Researcher: The site on this target is awkward chemically. A greasy patch lies beside positively charged side chains, acidic residues sit close by, and exposed strand backbone offers hydrogen bonds. A binder has to bury oil, match charge and line up its own backbone all at once. The target is a bacterial FeS cluster biogenesis domain-containing protein, from a family that helps cells build iron–sulfur clusters. The binder is a nanobody, which reaches the site with its three CDR loops.

Target sequence: MQPVIQTDIITVSSSAVQAIRELLNERKLEGYALRLFVSGKTCSGYQYGMSLDDAIAESDISFDADGIKVVVDNASIDYLKGAKLDFIDDERGKGFLVDNPNLALSCSCDSGGDGGGCCS

Starting nanobody: EVQLVESGGGLVQPGGSLRLSCAASGVTASNYEMGWFRQAPGKGREFVATHLVIRGRDRTNYADSVKGRFTISRDNAGNSVYLQMNSLRAEDTAVYYCLFDILLRVGGPGPTEYWGQGTQVTVSS

Backbone model:
């Protein structure tokens, strides 16, 4: 049985690509990559971080997102596979959002069918 | 949030020097740009000088009109930025504003640019 696999590491929206491209151009950071990583986790899910980086290790996972080089360290890749990076610019301000619909977290105390003792 | 306090403005004769300071608090970003813009009466705000900070590495940038006369620097802790202004001219007269600009805000939309209240620099005989 040979399934057809479409494997995306991280989906980067067109708005996020444009925001990062504009940042790199305005700051004259051509050649820099966008690094994504896991910065922590909470009861509601993983927390993600972003940085710019021109130093890419051999163990890093990298790919192209519409002309933007995206890099993930090996320790973070399992938590970022299938994630979506989006950029929001509205009356609240500007910012990036990482969401991973393929990675559901429950609190570490999900025994016996009672959610009342979960993380807080 | 980032809070900025400027100081060091004043009245000085042409050819003189001033040093502006901007103290930042609440800094949590690792990728940001911090520096100075200025606004003369009746004119738009114009770029003067910045430090771009990327994972603890710095790059400075200057407006052509101030190159060789102004020097931007930062303390080791990164909580303050300074603008040393030498060989001042009448056209440098303006309110100088400190900027802190978060390059990559994560966790959804919110403020990315923070400005100080401004400090007046007047270059006059």
């Amino acid at each position: 049985m040979q399934p057809v696999i479409q494997t995306d590491i991280i989906t980067v929206s067109s708005s996020a690509v444009q925001a990062i491209r504009e940042l790199l151009n305005e700051r004259k950071l051509e050649g820099y990559a966008l690094r994504l990583f896991v910065s922590g986790k909470t009861c509601s899910g993983y927390q993600y971080g972003m940085s710019l980086d021109d130093a890419i290790a051999e163990s890093d996972i990298s790919f192209d997102a519409d002309g933007i080089k995206v890099v993930v360290d090996n320790a973070s890749i399992d938590y970022l596979k299938g994630a979506k990076l989006d950029f929001i610019d509205d009356e609240r301000g500007k910012g990036f959002l990482v969401d991973n619909p393929n990675l559901a977290l429950s609190c570490s105390c999900d025994s016996g069918g009672d959610g009342g003792g979960c993380c807080s | 949030e980032v809070q900025l306090v400027e100081s060091g403005g004043g009245l000085v004769q042409p050819g003189g020097s001033l040093r502006l300071s901007c103290a930042a608090s609440g800094v949590t970003a690792s990728n940001y740009e911090m520096g100075w813009f200025r606004q003369a009466p009746g004119k738009g705000r114009e770029f003067v000088a910045t430090h771009l900070v990327i994972r603890g590495r710095d790059r400075t940038n200057y407006a052509d009109s101030v190159k060789g006369r102004f020097t931007i620097s930062r303390d080791n802790a990164g909580n303050s930025v300074y603008l040393q202004m030498n060989s001042l001219r009448a056209e440098d007269t303006a309110v100088y504003y400190c900027l802190f600009d978060i390059l990559l805000r994560v966790g959804g939309p919110g403020p990315t640019e923070y400005w100080g209240q401004g400090t007046q620099v007047t270059v006059s005989s």

Modeller: Every structure and every binding effect discussed here is a computed prediction, and none has been measured. In the starting model, the nanobody's Leu104 covers the greasy patch, including the target's Leu23, Met50 and Leu52. Its Glu33 and Asp101 pair with the target's Arg27, and the CDR3 backbone runs along the target's Phe96 and Lys94.

Researcher: The first trial makes three changes: p.Arg55Asn and p.Arg57Lys in CDR2, and p.Arg105Pro in CDR3. What happens?

Modeller: Predicted affinity increases, so all three changes enter the baseline. Arg55 has a salt bridge with the target's Asp53 but also sits near the target's like-charged Arg35; Asn55 only grazes this area. Lys57 keeps the salt bridge to Asp54 and loses the one to Asp53. Pro105 still packs on Gly95, keeps its backbone hydrogen bond with Phe96, and adds packing on Lys94 and Phe96. Removing a positive charge beside Lys94 may help, but the trial can't say which change matters.

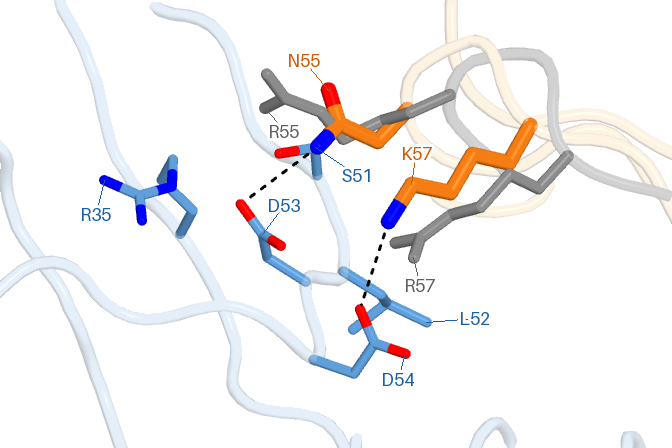
Close-up of p.Arg55Asn and p.Arg57Lys, with the old side chains gray, the new ones orange, and the target's Arg35, Ser51, Leu52, Asp53 and Asp54 blue. Only one of the repeated predictions is pictured each time, with dashes for its possible hydrogen bonds; some don't hold up in repeat predictions, and the text doesn't count them.

Researcher: Next is a single CDR3 change, p.Gly110Asp. Does a side chain help there?

Modeller: It is predicted to be helpful, and Asp110 joins the baseline. The backbone hydrogen bond between residue 110 and the target's Lys94 is present before and after, while the neighbouring Pro109 loses its packing on Asp90. The likely benefit is charge: an acidic side chain now sits near the basic Lys94 and Arg92, although the model shows no defined salt bridge.

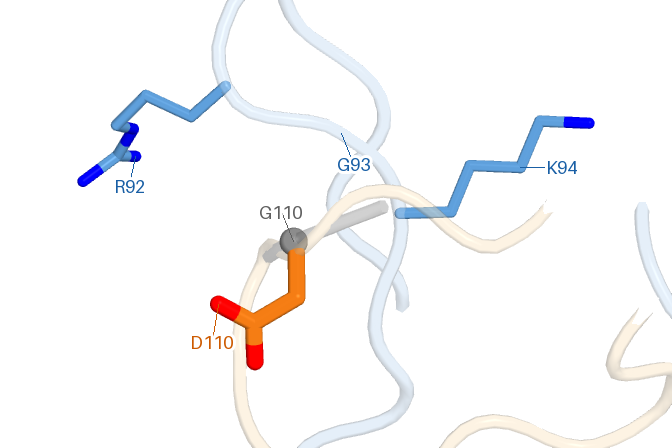
Close-up of p.Gly110Asp with the target's Arg92, Gly93 and Lys94.

Researcher: Leu103, also in CDR3, rests on the target's Leu23. What does a larger aromatic do, as p.Leu103Phe?

Modeller: Predicted affinity decreases sharply, and the baseline stays as it was. Phe103 does touch more of the target, adding Ser51 and Leu52 to Leu23. But the whole pose shifts: Arg59 loses its hydrogen bond to the backbone of Arg27, Leu104 comes off Leu52, and Pro109 comes off Lys94. The ring is probably too bulky to fit without disturbing its neighbours.

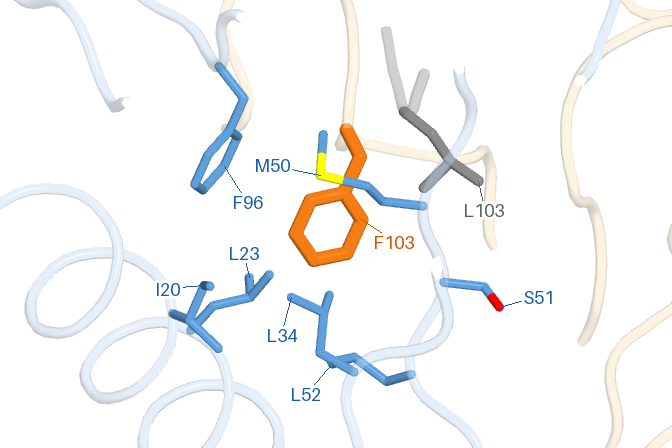
Close-up of p.Leu103Phe, the old binder laid onto the new pose, with the target's Ile20, Leu23, Leu34, Met50, Ser51, Leu52 and Phe96.

Researcher: Then three CDR3 changes together: p.Asp101Met, p.Val106Gly and p.Asp110Asn.

Modeller: Together they are predicted to be very harmful, so none is kept. In the baseline, Asp101 forms a salt bridge with the target's Arg27, Val106 packs on Gly49 and Met50, and Asp110 holds Lys94 through its backbone. The model can't place the variant reliably, so there are no new contacts to compare. Methionine cannot replace aspartate's charge, which may contribute, but the blame can't be divided.

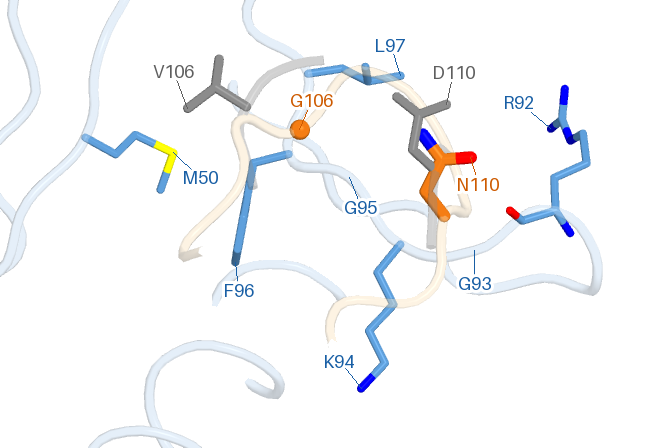
Close-up of p.Val106Gly and p.Asp110Asn, the variant laid onto the earlier design's pose, with the target's Met50, Arg92, Gly93, Lys94, Gly95, Phe96 and Leu97.

Researcher: Pro109 lies against the target's Ile88, Arg92, Gly93 and Lys94. Can another greasy residue do its job, as in p.Pro109Leu?

Modeller: No; predicted affinity falls steeply, and proline stays. Leu109 packs only on Arg92. Pro105 also loses Lys94, and Asp110 loses its backbone hydrogen bond there. Greasiness alone seems not to be enough; proline's compact, rigid shape probably matters.

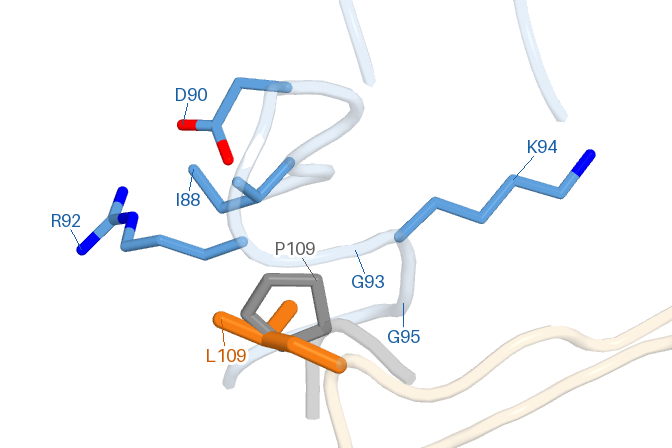
Close-up of p.Pro109Leu with the target's Ile88, Asp90, Arg92, Gly93, Lys94 and Gly95.

Researcher: Gly107 has no side chain, only a backbone hydrogen bond with the target's Phe96. What about p.Gly107Arg, with the acidic Asp90 within reach?

Modeller: Predicted affinity decreases, and glycine remains in the baseline. Arg107 does make a salt bridge with Asp90, packs on Ile88, Gly93, Lys94 and Gly95, and keeps the backbone bond. Meanwhile Pro105 comes off Lys94, Val106 off Met50 and Pro109 off Ile88. The long side chain probably crowds these neighbours, at a cost its new contacts don't repay.

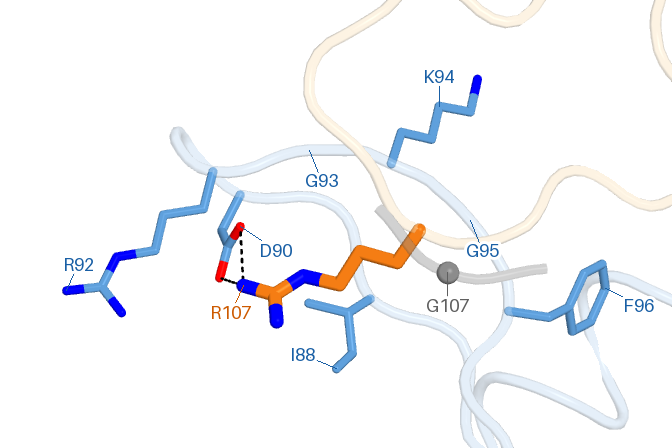
Close-up of p.Gly107Arg with the target's Ile88, Asp90, Arg92, Gly93, Lys94, Gly95 and Phe96.

Researcher: The next trial combines p.Arg59His in CDR2 with p.Leu104Val and p.Pro109Tyr in CDR3.

Modeller: The set is predicted to be severely harmful, and the baseline is unchanged. His59 loses the hydrogen bond to the backbone of the target's Arg27 and only brushes Tyr32. Val104 keeps Ser51 and Leu52 but loses Leu23 and Met50, as might be expected of a shorter side chain. Tyr109 gains a hydrogen bond to Arg92 and keeps Ile88, but loses Gly93 and Lys94. The three effects can't be separated.

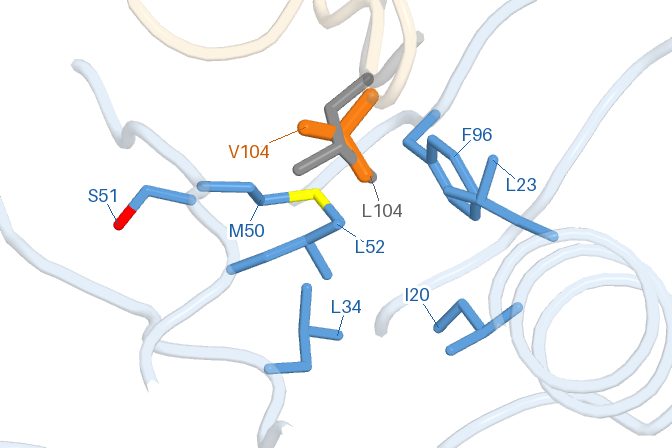
Close-up of p.Leu104Val with the target's Ile20, Leu23, Leu34, Met50, Ser51, Leu52 and Phe96.

Researcher: Now p.Asn31His in CDR1 with p.Leu104Ser and p.Pro105Gly in CDR3.

Modeller: Predicted affinity drops a long way, and all three changes are discarded. The baseline's Asn31 hydrogen-bonds to the backbone of Met50, Leu104 fills the greasy patch, and Pro105 packs on Lys94, Gly95 and Phe96. The variant has no dependable pose. Small, polar serine is a poor match for a greasy patch and a plausible contributor, though not a proven one.

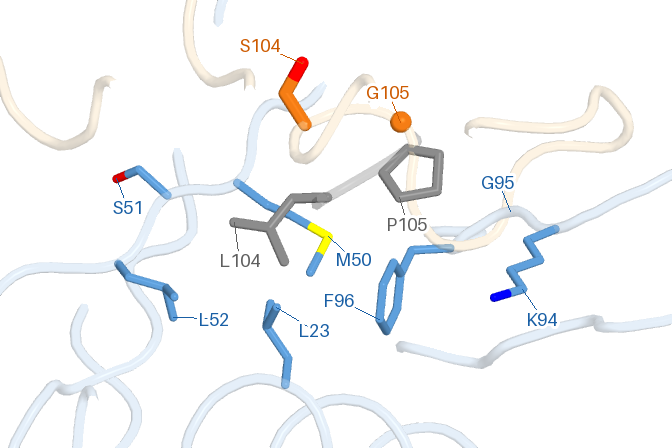
Close-up of p.Leu104Ser and p.Pro105Gly, the variant laid onto the earlier design's pose, with the target's Leu23, Met50, Ser51, Leu52, Lys94, Gly95 and Phe96.

Researcher: Back to position 109, with a polar side chain this time: p.Pro109Gln, alone.

Modeller: This is predicted to be strongly harmful, so proline stays. Gln109 loses the packing on Ile88, Arg92, Gly93 and Lys94. Its backbone does hydrogen-bond with Lys94, but Asp110 gives up the same kind of bond. Flexible, polar glutamine is probably a weak substitute for a packing residue.

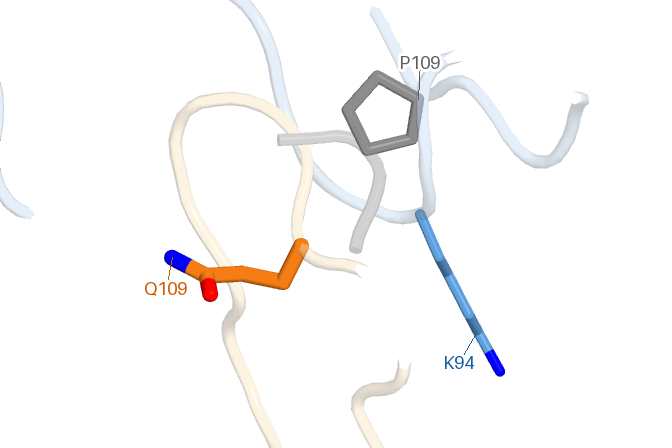
Close-up of p.Pro109Gln, the old binder laid onto the new pose, with the target's Lys94.

Researcher: What about a gentle change in the greasy patch, p.Leu104Ile?

Modeller: It is predicted to be harmless, with affinity about level. As there is no gain, the baseline keeps leucine. Ile104 still packs on Leu23, Met50 and Leu52 and gives up only Ser51. The two side chains are equally greasy and similar in size, which probably explains the tie.

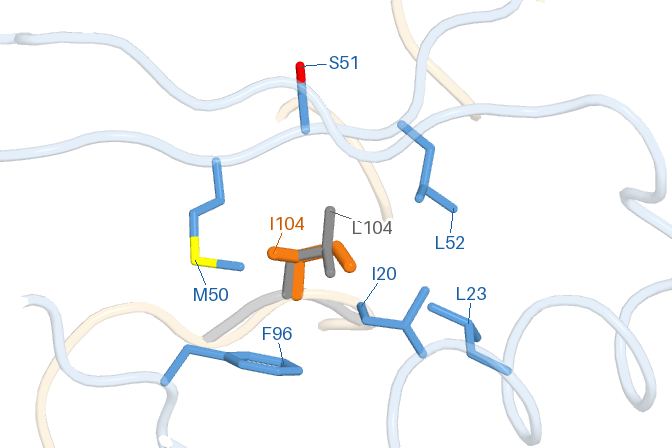
Close-up of p.Leu104Ile with the target's Ile20, Leu23, Met50, Ser51, Leu52 and Phe96.

Researcher: Next come p.Arg59Lys, p.Leu103Ser and p.Leu104Gly together.

Modeller: Predicted affinity decreases heavily, and the baseline stands. The model finds no trustworthy pose for the variant. Two neighbouring leucines that cover the target's Leu23 are gone, and losing that much greasy surface is a likely reason. The part played by Lys59, which keeps the positive charge, stays unknown.

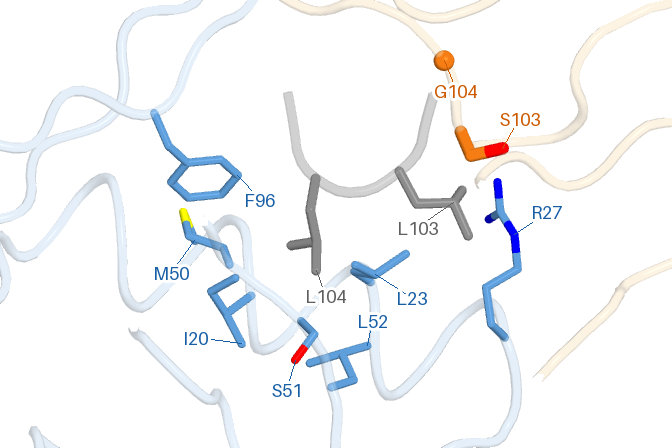
Close-up of p.Leu104Gly and p.Leu103Ser, the variant laid onto the earlier design's pose, with the target's Ile20, Leu23, Arg27, Met50, Ser51, Leu52 and Phe96.

Researcher: One change in each loop now: p.Asn31Asp, p.Asn55Gln and p.Thr112Asp.

Modeller: The combination is predicted to be very damaging, and nothing carries forward. Asp31 loses the hydrogen bond to Met50's backbone, Gln55 merely grazes Arg35 and Asp53, and Asp112 has no steady contact. Around the target's Arg27, Glu33 loses its salt bridge, Leu52 its packing and Arg59 its hydrogen bond. Arg59 finds a salt bridge with Asp54 instead. The contacts show the damage but not which change causes it.

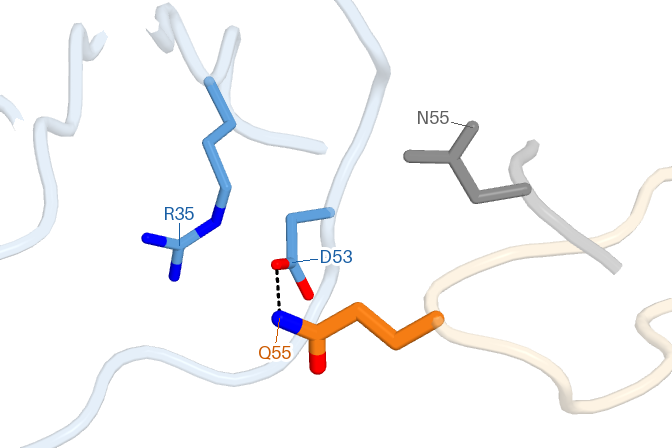
Close-up of p.Asn55Gln, the old binder laid onto the new pose, with the target's Arg35 and Asp53.

Researcher: This trial restores two starting residues, p.Asn55Arg and p.Asp110Gly, and adds p.Ile102Asn in CDR3.

Modeller: Predicted affinity again falls by a large margin, so the baseline holds. Arg55 regains its salt bridge with Asp53, next to like-charged Arg35. Gly110 keeps the backbone bond to Lys94 but lacks the acidic side chain. Position 102 has no steady target contact either way. These contacts don't account for so large a drop.

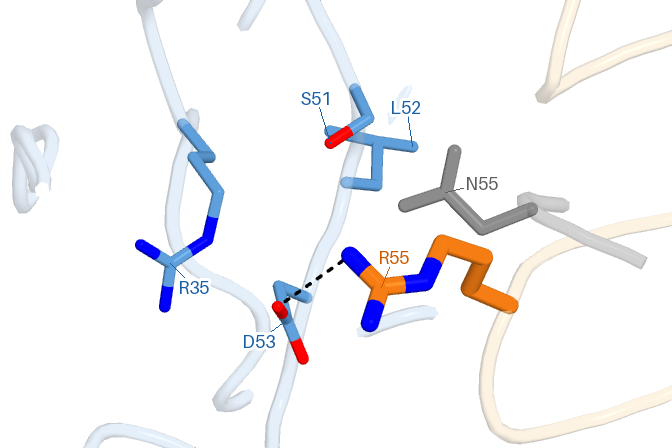
Close-up of p.Asn55Arg with the target's Arg35, Ser51, Leu52 and Asp53.

Researcher: And p.Arg59Ile with p.Gly107Ser and p.Pro109Thr?

Modeller: Predicted affinity decreases, though less drastically, and the baseline is kept. Ile59 cannot make the side-chain hydrogen bond to Arg27's backbone. Ser107 keeps its backbone bond to Phe96 and packs on Leu97. Thr109 swaps proline's packing for a backbone bond to Lys94. Lost packing at 109 may contribute, but the trial doesn't isolate it.

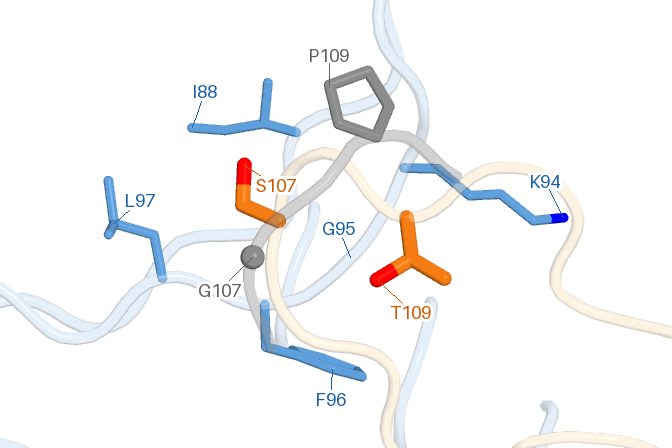
Close-up of p.Pro109Thr and p.Gly107Ser, the old binder laid onto the new pose, with the target's Ile88, Lys94, Gly95, Phe96 and Leu97.

Researcher: Position 109 once more, with a charge: p.Pro109Arg.

Modeller: It is predicted to be profoundly harmful, and proline remains. Arg109 gains a salt bridge with Asp90 and keeps Ile88, but loses Arg92, Gly93 and Lys94. Asn31 and Asp110 also lose their hydrogen bonds to the target. Placing a positive charge near Arg92 and Lys94 is probably unfavourable.

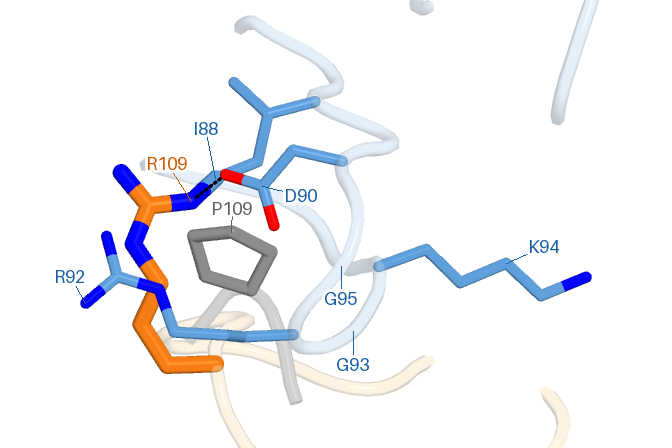
Close-up of p.Pro109Arg with the target's Ile88, Asp90, Arg92, Gly93, Lys94 and Gly95.

Researcher: So which design comes out best?

Modeller: The baseline from the second trial, carrying p.Arg55Asn, p.Arg57Lys, p.Arg105Pro and p.Gly110Asp. Its affinity is predicted to be better than the starting design's, and its modelled interface is confident.

Best design: EVQLVESGGGLVQPGGSLRLSCAASGVTASNYEMGWFRQAPGKGREFVATHLVINGKDRTNYADSVKGRFTISRDNAGNSVYLQMNSLRAEDTAVYYCLFDILLPVGGPDPTEYWGQGTQVTVSS

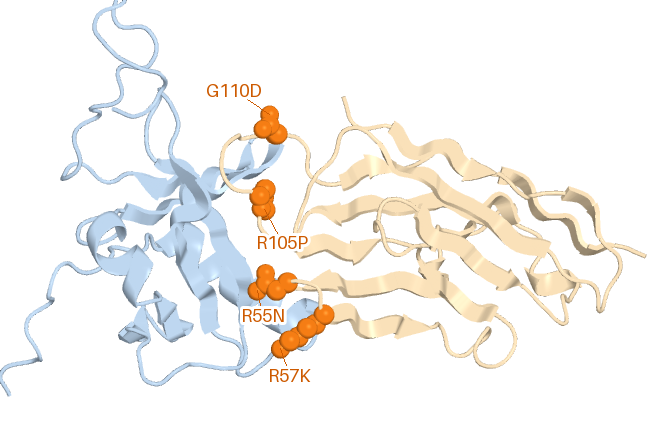
The whole final complex, with the target pale blue, the binder pale orange, and the side chains that differ from the start shown as orange spheres.

Researcher: What does this target want from a binder, then?

Modeller: The predictions favor a greasy, mid-sized side chain at 104, against Leu23, Met50 and Leu52. Leucine and isoleucine serve equally; valine, serine and glycine appear only in failed combinations. At 103, leucine suits Leu23, and phenylalanine alone is too disruptive.

Position 109 gives the firmest lesson: keep proline. Leucine, glutamine and arginine each fail alone, tyrosine and threonine fail in company, and none keeps the full packing on Ile88, Arg92, Gly93 and Lys94.

Beside Lys94, aspartate at 110 is favored over glycine. Proline at 105 arrives in a helpful set, so its own share is uncertain. Glycine at 107 is best left bare: arginine hurts alone, and serine appears only in a harmful trio.

Around Arg27, the models support acidic residues at 33 and 101 and arginine at 59, while Asn31 reaches Met50's backbone. These are sensible to keep, but no trial tests any of them alone. Asparagine at 55 is likewise favored only as part of a set.

Above all, avoid judging a change by the contacts it gains. Several changes here win a new salt bridge or more packing, yet are predicted to bind worse because neighbouring contacts give way.